# Reading a nanobody interface on SecB, one mutation at a time

The target was SecB, a bacterial protein-export chaperone that helps keep newly made proteins unfolded until they are exported. This version came from Eubacteriales, and the chain shown may be only one domain of the protein.

Target sequence: MESAFQYKKPYLQKVDYLINKEFDPKGKSSVEIQVNMSVELNKDSELSEATVALHVEIGEKDERSPYYIAVTEEARFKWDSGLTEEQIDRLLNQNAPTLLLSYIRPLVSQLTASSPYGAYDIPFMNFTERR

The binder was a nanobody, a single antibody domain that usually meets its target through three variable loops, CDR1, CDR2 and CDR3.

Starting binder sequence: QVQLQESGGGLVQAGGSLRLSCAASGRTDSIVEVGWFRQAPGTEREFVAAILWVFGPPYYADSVKGRFTISIDKAKNTVYLQMNSLKPEDTAVYYCAALSYDEGGNPSDYWGQGTQVTVSS

A model of the two together, with the target as the first chain:
Amino acid sequence: MESAFQYKKPYLQKVDYLINKEFDPKGKSSVEIQVNMSVELNKDSELSEATVALHVEIGEKDERSPYYIAVTEEARFKWDSGLTEEQIDRLLNQNAPTLLLSYIRPLVSQLTASSPYGAYDIPFMNFTERR
Amino acid sequence: QVQLQESGGGLVQAGGSLRLSCAASGRTDSIVEVGWFRQAPGTEREFVAAILWVFGPPYYADSVKGRFTISIDKAKNTVYLQMNSLKPEDTAVYYCAALSYDEGGNPSDYWGQGTQVTVSS
């Protein structure tokens, strides 16, 4: 399975990074930061290839959040013709977005560490939190 | 559905090494990512290292980079954490965790019971 499904190095497609200067952390012991994710999948079954993009949004554009961050990471995937359609769909819908998130995490950590509000690390298992 | 069992914890002197193991059983074909977390008394559980089950590079917390190495033996469905150059600050209960998809296609996380690592000065 692993040798039959391969990826090219993911790349950063888009990044937006904004600080909400109106945000006031005074008097707050913790801040809830909204994280939203979406996946775009473009599959070419004839060539046994696909492009998967993961879009991650963090925070809000208003004073309720210290910042707003939107990042899109994308990669191309290829597979062996011997994989079943079910195996291919699972890899593309589950494993591929998890790979893309692994590239987004360090970027978000570095961007937020540069903010006046301190670093934010996207939680390990963030996919389960969407339920 | 997925069961995780840690082992390999113990008492070790500062500067020493220890290797933790996490054996996965049950629906291991549903696992997409596994990792290690740790929790010292009076603190929140913190991320240590993770590795993608099928493909992709491992990922580490800054505090352990260069000292710890995560790896998988897929034939044994076992995840390892090699801990080198241990410091008293590494003292904690270490937990193995897995991200998997259940029969309904929903993501779920599973956790082991933990193994104690104690680093003496």

Residues in both chains are numbered sequentially along the sequences shown, not by an antibody numbering scheme. The structures and the binding outcomes below were all computed; none was measured.

The modelled site on SecB combined greasy and charged features. Target residues F5, Y7, F77, A96 and L99 formed a largely hydrophobic patch with N95 at its side, and the binder's F55, in CDR2, sat against it. Nearby, target F124 met several binder residues: E33 from CDR1, A50 from CDR2, and F37 and F47 from the framework. Charge mattered too. Binder E33 paired with target R105, and binder K74 paired with target E2. From CDR3, binder L99 lay against target M125, and Y101 against target Q94.

In what follows, the parent is the best design so far. A candidate became the new parent only if it was predicted to bind better.

## A to H at position 97

A97 sits in CDR3, where in the parent it made only slight contact with target F124. The mutation replaced a small, nonpolar side chain with a larger, polar ring.

The binding outlook for this candidate was likely negative, so the parent stayed in place. The model could not settle on a reliable placement for the variant, which leaves its new contacts unknown. One plausible reason is that the bulkier, more polar histidine suited the space beside a phenylalanine less well than alanine did.

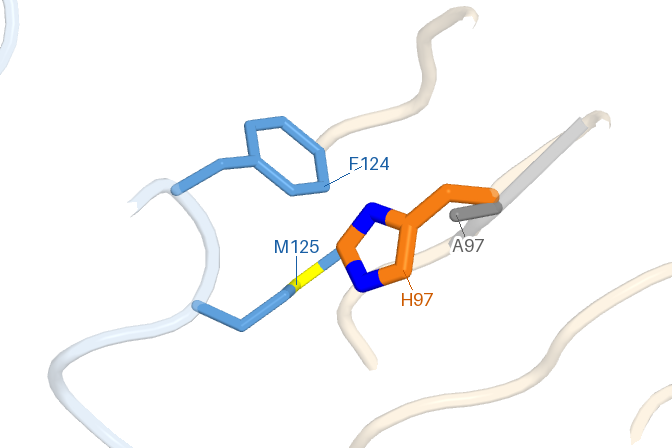
A to H at position 97, laid onto the earlier design's pose, with the old side chain in gray, the new one in orange and target residues F124 and M125 in blue. Throughout, dashed lines are the polar contacts of just the one model drawn; some don't hold up in repeat predictions, and the text doesn't count them.

## V to P at position 32, with Y to F at position 101

V32 in CDR1 and Y101 in CDR3 both rested against target Q94 in the parent. The first mutation put a rigid proline into a loop; the second removed only the tyrosine's hydroxyl.

Compared with the parent, the pair was predicted to be worse, and neither mutation was kept. No trustworthy contacts were available for P32 or F101. Proline restricts the backbone, so it may have disturbed the loop, but the two mutations were made together and their effects cannot be separated.

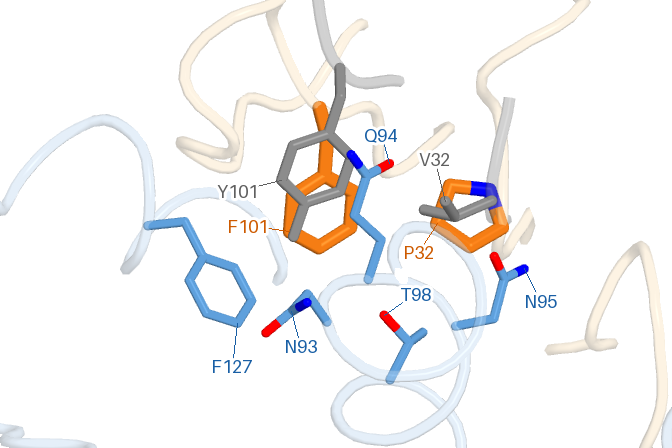
V to P at position 32 and Y to F at position 101, with target residues N93, Q94, N95, T98 and F127.

## F to Y at position 55

F55, in CDR2, had the broadest set of contacts in the parent, touching target F5, Y7, F77, N95, A96 and L99. Tyrosine keeps the aromatic ring and adds a hydroxyl.

Against the parent, this mutation was predicted to leave a poorer binder, and F55 was retained. The model gave no dependable position for Y55. Since this was the only mutation, the result belongs to it: an aromatic ring alone was not enough. The likely cost was placing a polar group in mostly hydrophobic surroundings.

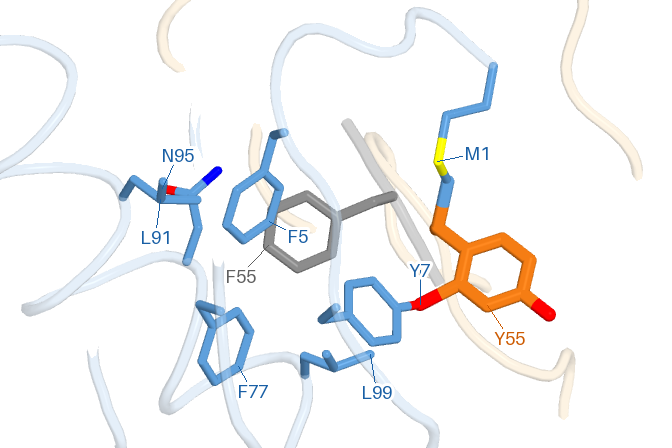
F to Y at position 55, with target residues M1, F5, Y7, F77, L91, N95 and L99.

## E to S at position 33, with L to Y at position 99

E33, in CDR1, did two jobs in the parent: it formed a salt bridge with target R105 and lay against target T98 and F124. L99, in CDR3, covered target M125. Serine is short and uncharged, while tyrosine is larger than leucine and carries a hydroxyl.

The thing to know about this pair is that it was predicted to weaken the interaction with the target, and the parent was unchanged. The new side chains could not be placed with confidence. Serine cannot replace glutamate's negative charge opposite R105, which is a reasonable explanation, though the change at position 99 may have contributed.

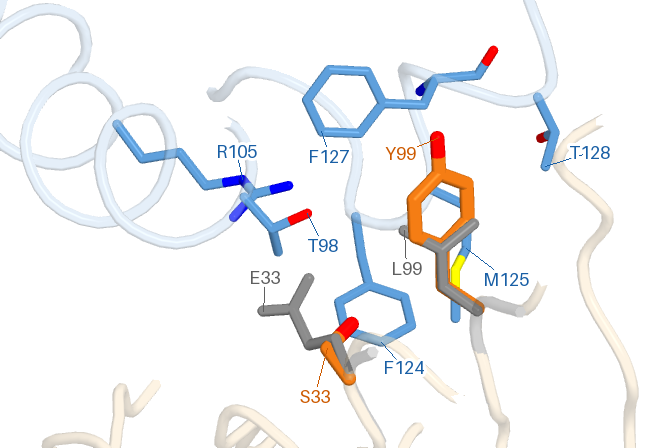
E to S at position 33 and L to Y at position 99, laid onto the earlier design's pose, with target residues T98, R105, F124, M125, F127 and T128.

## L to Y at position 52, with F to L at position 55

Both residues belong to CDR2. L52 touched target T98 and L99, and F55 filled the wider patch described above. Here the larger ring went to position 52, while position 55 lost its ring but stayed hydrophobic.

Set against the parent, this candidate was found by the model to be inferior, and it was dropped. Its contacts could not be read reliably. Leucine covers less surface than phenylalanine, so weaker filling of the patch is one possibility, but L52Y could equally have been responsible.

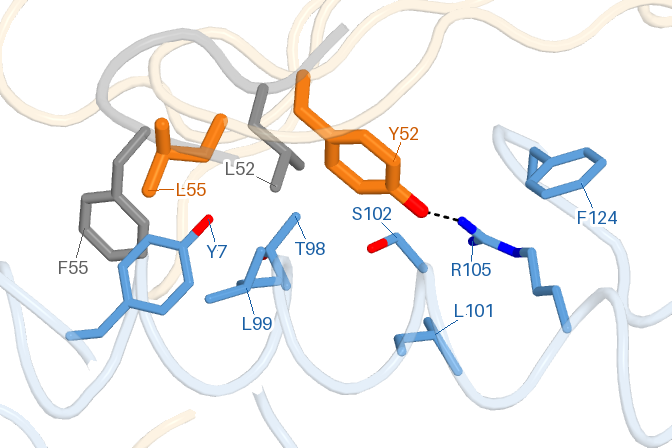
L to Y at position 52 and F to L at position 55, with target residues Y7, T98, L99, L101, S102, R105 and F124.

## E to S at position 103, with D to V at position 109

Both positions are in CDR3. E103 had no steady contact with the target. D109 lay near target M125 and T128 but touched them only lightly. The mutations removed two negative charges, and the second also introduced a hydrophobic side chain.

The binding outlook for this pair was likely positive, so both mutations were carried into the new parent. V109 now rested firmly against target M125, while S103 still had no steady contact. The salt bridge between binder K74 and target E2 was lost from the model. A nonpolar valine is a better chemical match for methionine than a charged aspartate, which may explain the gain, although the change at position 103 was not tested separately.

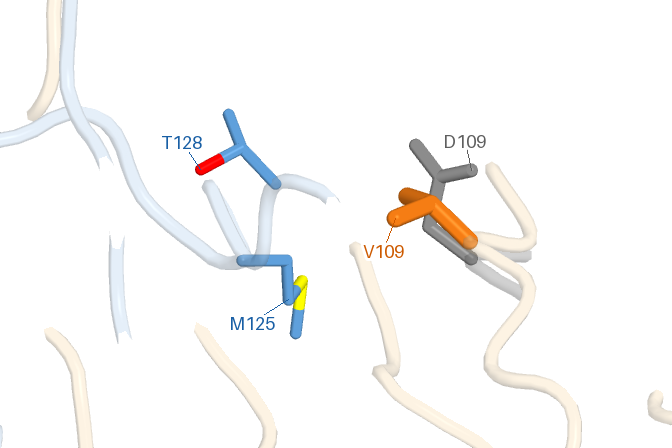
D to V at position 109, with target residues M125 and T128.

## G to V at position 35, with Y to T at position 101

G35, in CDR1, came close to target F124 with very little contact. Y101 still lay against target Q94. The mutations added a branched side chain at position 35 and replaced an aromatic ring with a small polar group at position 101.

Scored against the parent, the pair was predicted to be far worse, and neither mutation was kept. The model offered no reliable pose to inspect. Extra bulk at position 35 may have crowded the interface, while threonine offers much less surface than tyrosine; the result does not show which mattered more.

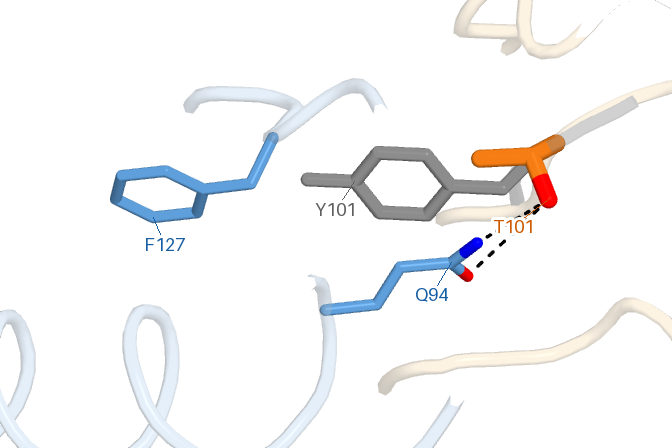
Y to T at position 101, with target residues Q94 and F127.

## G to P at position 56, with Y to H at position 101

G56, in CDR2, brushed target Y7 and L99. Y101 again covered target Q94. This candidate exchanged a flexible glycine for a rigid proline, and tyrosine for a smaller, more polar ring.

Against the parent, the pair was predicted to leave a much poorer binder, and the parent stood. Neither new residue had a position worth interpreting. Loss of flexibility next to F55 is a plausible cause, but the histidine cannot be ruled out.

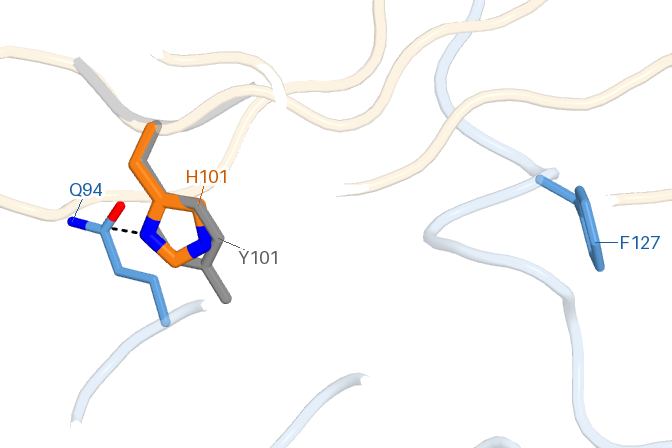
Y to H at position 101, with target residues Q94 and F127.

## V to S at position 32, with Y to F at position 101

In this parent, V32 touched target N95 as well as Q94, and Y101 remained on Q94. Serine is smaller than valine and polar. The Y to F mutation had appeared before, alongside proline at position 32.

The thing to know about this pair is that it was predicted to weaken the interaction with the target considerably, so it was not adopted. Its contacts remained unresolved. Serine gives up valine's hydrophobic surface, which may have hurt, but Y101F was again present and its own effect remained hidden.

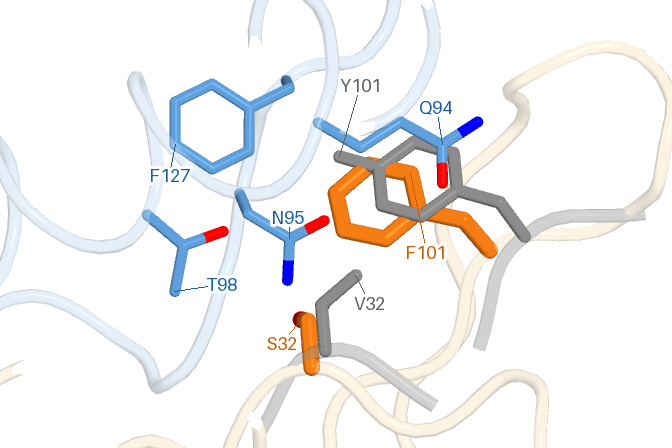
V to S at position 32 and Y to F at position 101, with target residues Q94, N95, T98 and F127.

## L to G at position 99

L99, in CDR3, lay against target M125. Glycine removed the entire side chain.

Set against the parent, this candidate was judged superior by the model, and G99 was carried forward. The contacts do not readily explain why. G99 made only faint contact with target F124 and M125. Binder Y101 gained target F127, but E33 lost T98, F55 lost F77 and P57 lost Y103. Perhaps removing bulk let CDR3 settle more favorably. As a single mutation, it does at least show that leucine's side chain was not needed here.

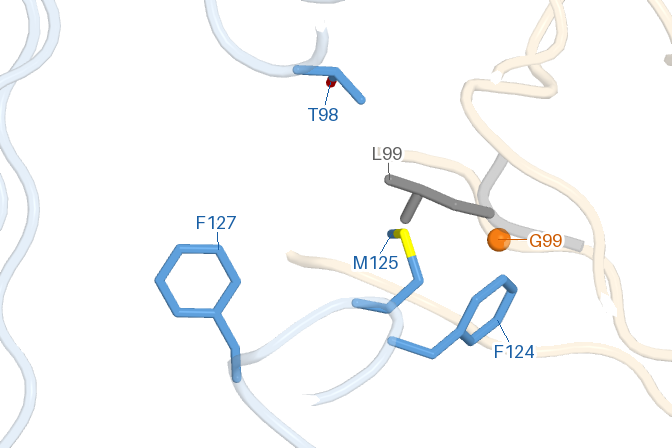
L to G at position 99, with target residues T98, F124, M125 and F127.

## Y to P at position 59, with P to T at position 107

Y59, in CDR2, lay against target R105. P107, in CDR3, now rested on target F127. The mutations removed an aromatic ring at position 59 and put a polar side chain at position 107.

The binding outlook for this pair was strongly negative, and both original residues stayed. The model did not define the new contacts. Proline cannot offer R105 the aromatic surface that tyrosine does, which may have contributed, though P107T was not tested alone.

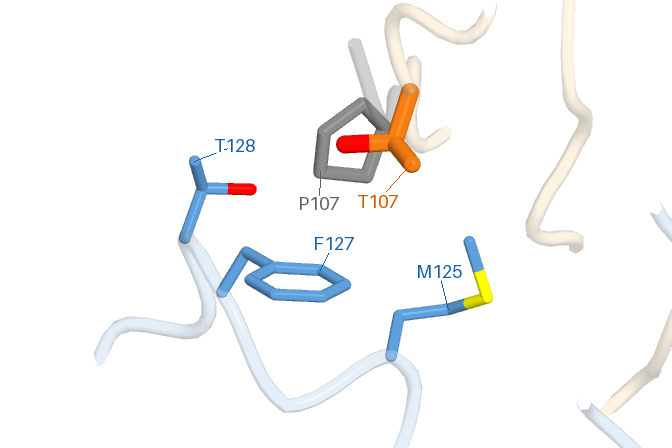
P to T at position 107, laid onto the earlier design's pose, with target residues M125, F127 and T128.

## A to E at position 50, with F to G at position 55

A50, in CDR2, lay against target F124. F55 now touched target F5, Y7, N95 and L99. One mutation placed a negative charge beside a phenylalanine, and the other removed the large ring altogether.

Measured by the model against the parent, this pair came out far worse and was discarded. No confident arrangement was available. Glycine has no side chain to fill the patch, and glutamate's charge fits poorly beside F124; either or both could account for the drop.

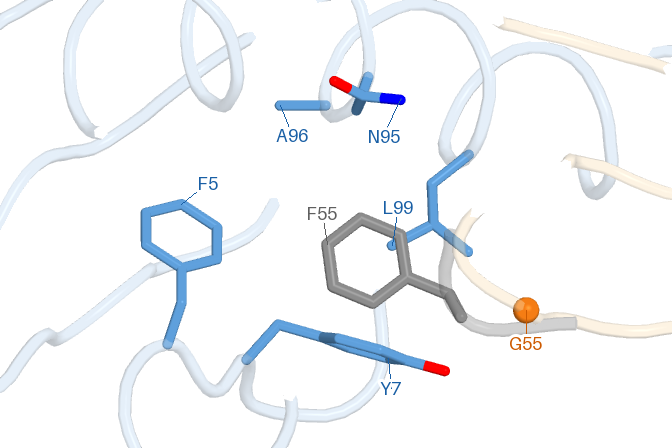
F to G at position 55, laid onto the earlier design's pose, with target residues F5, Y7, N95, A96 and L99.

## P to I at position 57, with S to E at position 103

P57, in CDR2, grazed target L99 and S102. S103, in CDR3, had no steady contact. Isoleucine brought a larger, flexible hydrophobic side chain, while the second mutation restored the glutamate of the starting design.

Against the parent, the pair was predicted to leave a much better binder, and both mutations were carried forward. I57 made light contact with target Y7, L99, S102 and Y103, and E103 still touched nothing steadily. Elsewhere, binder D29 formed a salt bridge with target R90. That pairing of opposite charges may be part of the gain, but the credit cannot be divided between the two mutations.

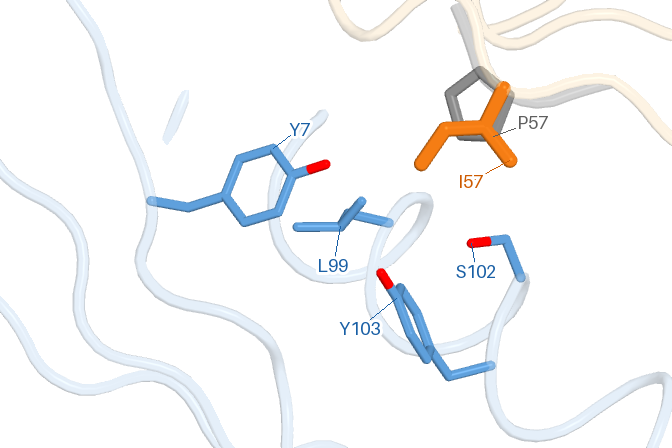
P to I at position 57, with target residues Y7, L99, S102 and Y103.

## G to R at position 35, with F to L at position 55

G35 still sat close to target F124 with little contact, and F55 covered target F5, Y7, N95 and L99. The candidate added a long, positively charged side chain at position 35 and exchanged a ring for a smaller hydrophobic group at position 55.

The thing to know about this pair is that it was predicted to weaken the interaction with the target severely, and the parent remained. The new side chains had no dependable placement. Arginine's size and charge may have been hard to accommodate near F124, but F55L was a possible contributor as well.

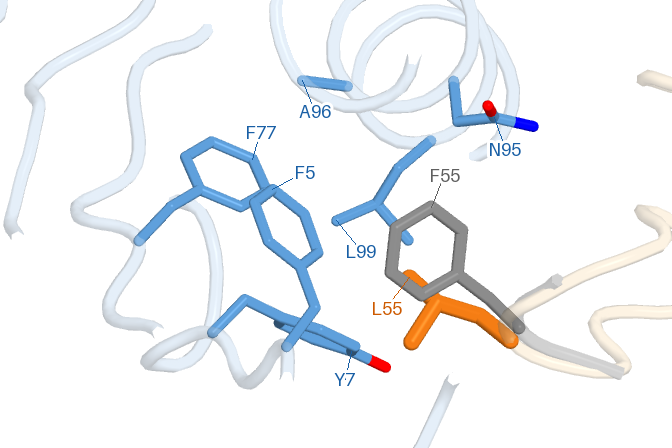
F to L at position 55, laid onto the earlier design's pose, with target residues F5, Y7, F77, N95, A96 and L99.

## G to I at position 35

This time position 35 changed alone, from glycine to a bulky hydrophobic residue beside target F124.

Set against the parent, the variant was predicted to be inferior, so G35 was kept. I35 did gain firm contact with F124, but the whole pose shifted. Binder E33 lost its salt bridge with target R105 and its side-chain hydrogen bond to the backbone of target M125. V32 left M125 and touched T98. The added bulk probably cost more elsewhere than it gained locally.

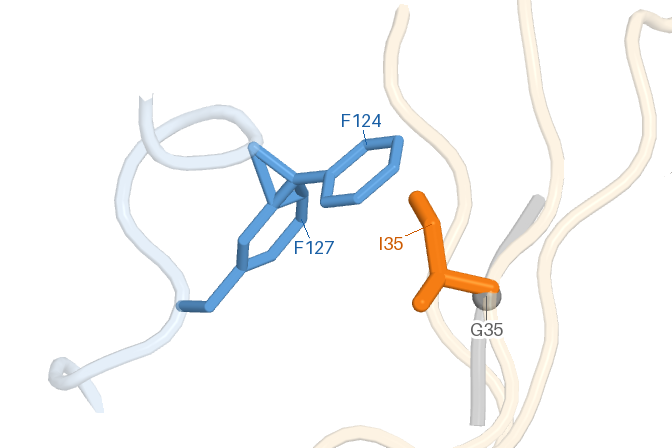
G to I at position 35, with target residues F124 and F127.

## Y to K at position 59

Y59 lay against target R105 and also formed a hydrogen bond with it. Lysine replaced the aromatic ring with a positively charged chain.

The binding outlook for this candidate was likely negative, and Y59 stayed. K59 sat close to R105, with like charge facing like. Binder E33 lost its contact with target M125 and its hydrogen bond to that residue's backbone, and A50 lost F124, while V32 gained T98. Repulsion between two positive charges is the simplest explanation.

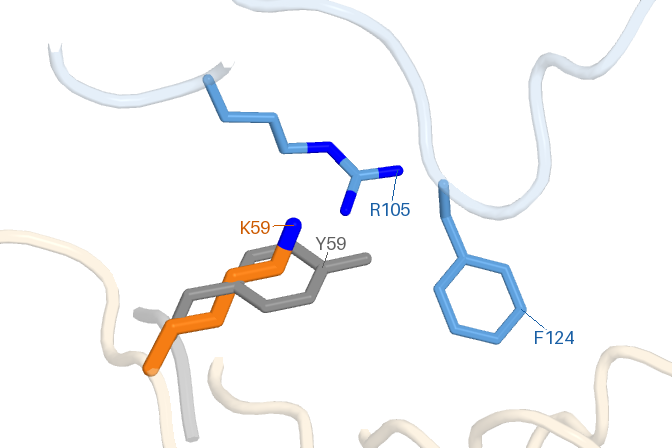
Y to K at position 59, with target residues R105 and F124.

## The final design

The best design was the parent that entered the last comparison. It differed from the start by P57I, L99G and D109V, with position 103 back to its original glutamate. It was predicted to bind far better than the starting design.

Final binder sequence: QVQLQESGGGLVQAGGSLRLSCAASGRTDSIVEVGWFRQAPGTEREFVAAILWVFGIPYYADSVKGRFTISIDKAKNTVYLQMNSLKPEDTAVYYCAAGSYDEGGNPSVYWGQGTQVTVSS

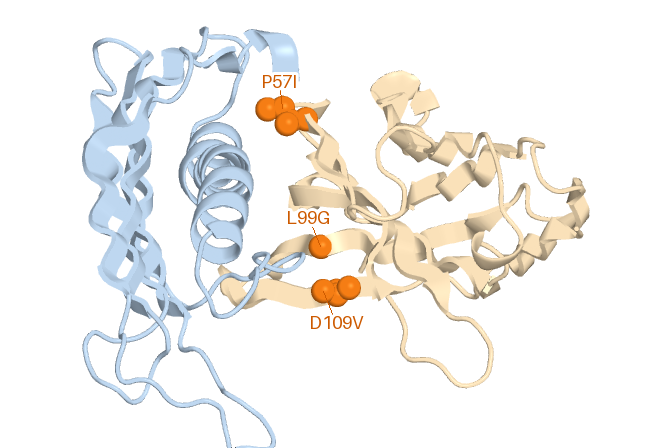
The whole final complex, with the target in pale blue, the binder in pale orange and the side chains that differ from the start as orange spheres.

## What this target wants from a binder

The predictions favor a hydrophobic core with well-placed charges around it. At position 55, they favor phenylalanine against target F5, Y7, N95 and L99. Tyrosine was worse on its own, and leucine and glycine appeared only in losing pairs. Around target F124, the final model used F37, A50, A97 and V109, so compact or nonpolar side chains are the safer choice there. Histidine at 97 was predicted to be worse.

Charges should oppose those on SecB. In the final model, binder D29 faced target R90, E33 faced R105, and K74 faced E2. Tyrosine at position 59 also served R105, whereas lysine there was predicted to be worse.

Space matters as much as contact. The predictions favor glycine at position 35, where isoleucine alone was worse, and glycine at position 99, where it beat leucine. Valine at 109 and isoleucine at 57 look favorable, but each arrived with a change at position 103, so their separate value is uncertain. Keeping V32 and Y101 is also prudent: every candidate that changed them did worse, though never through one of those mutations alone.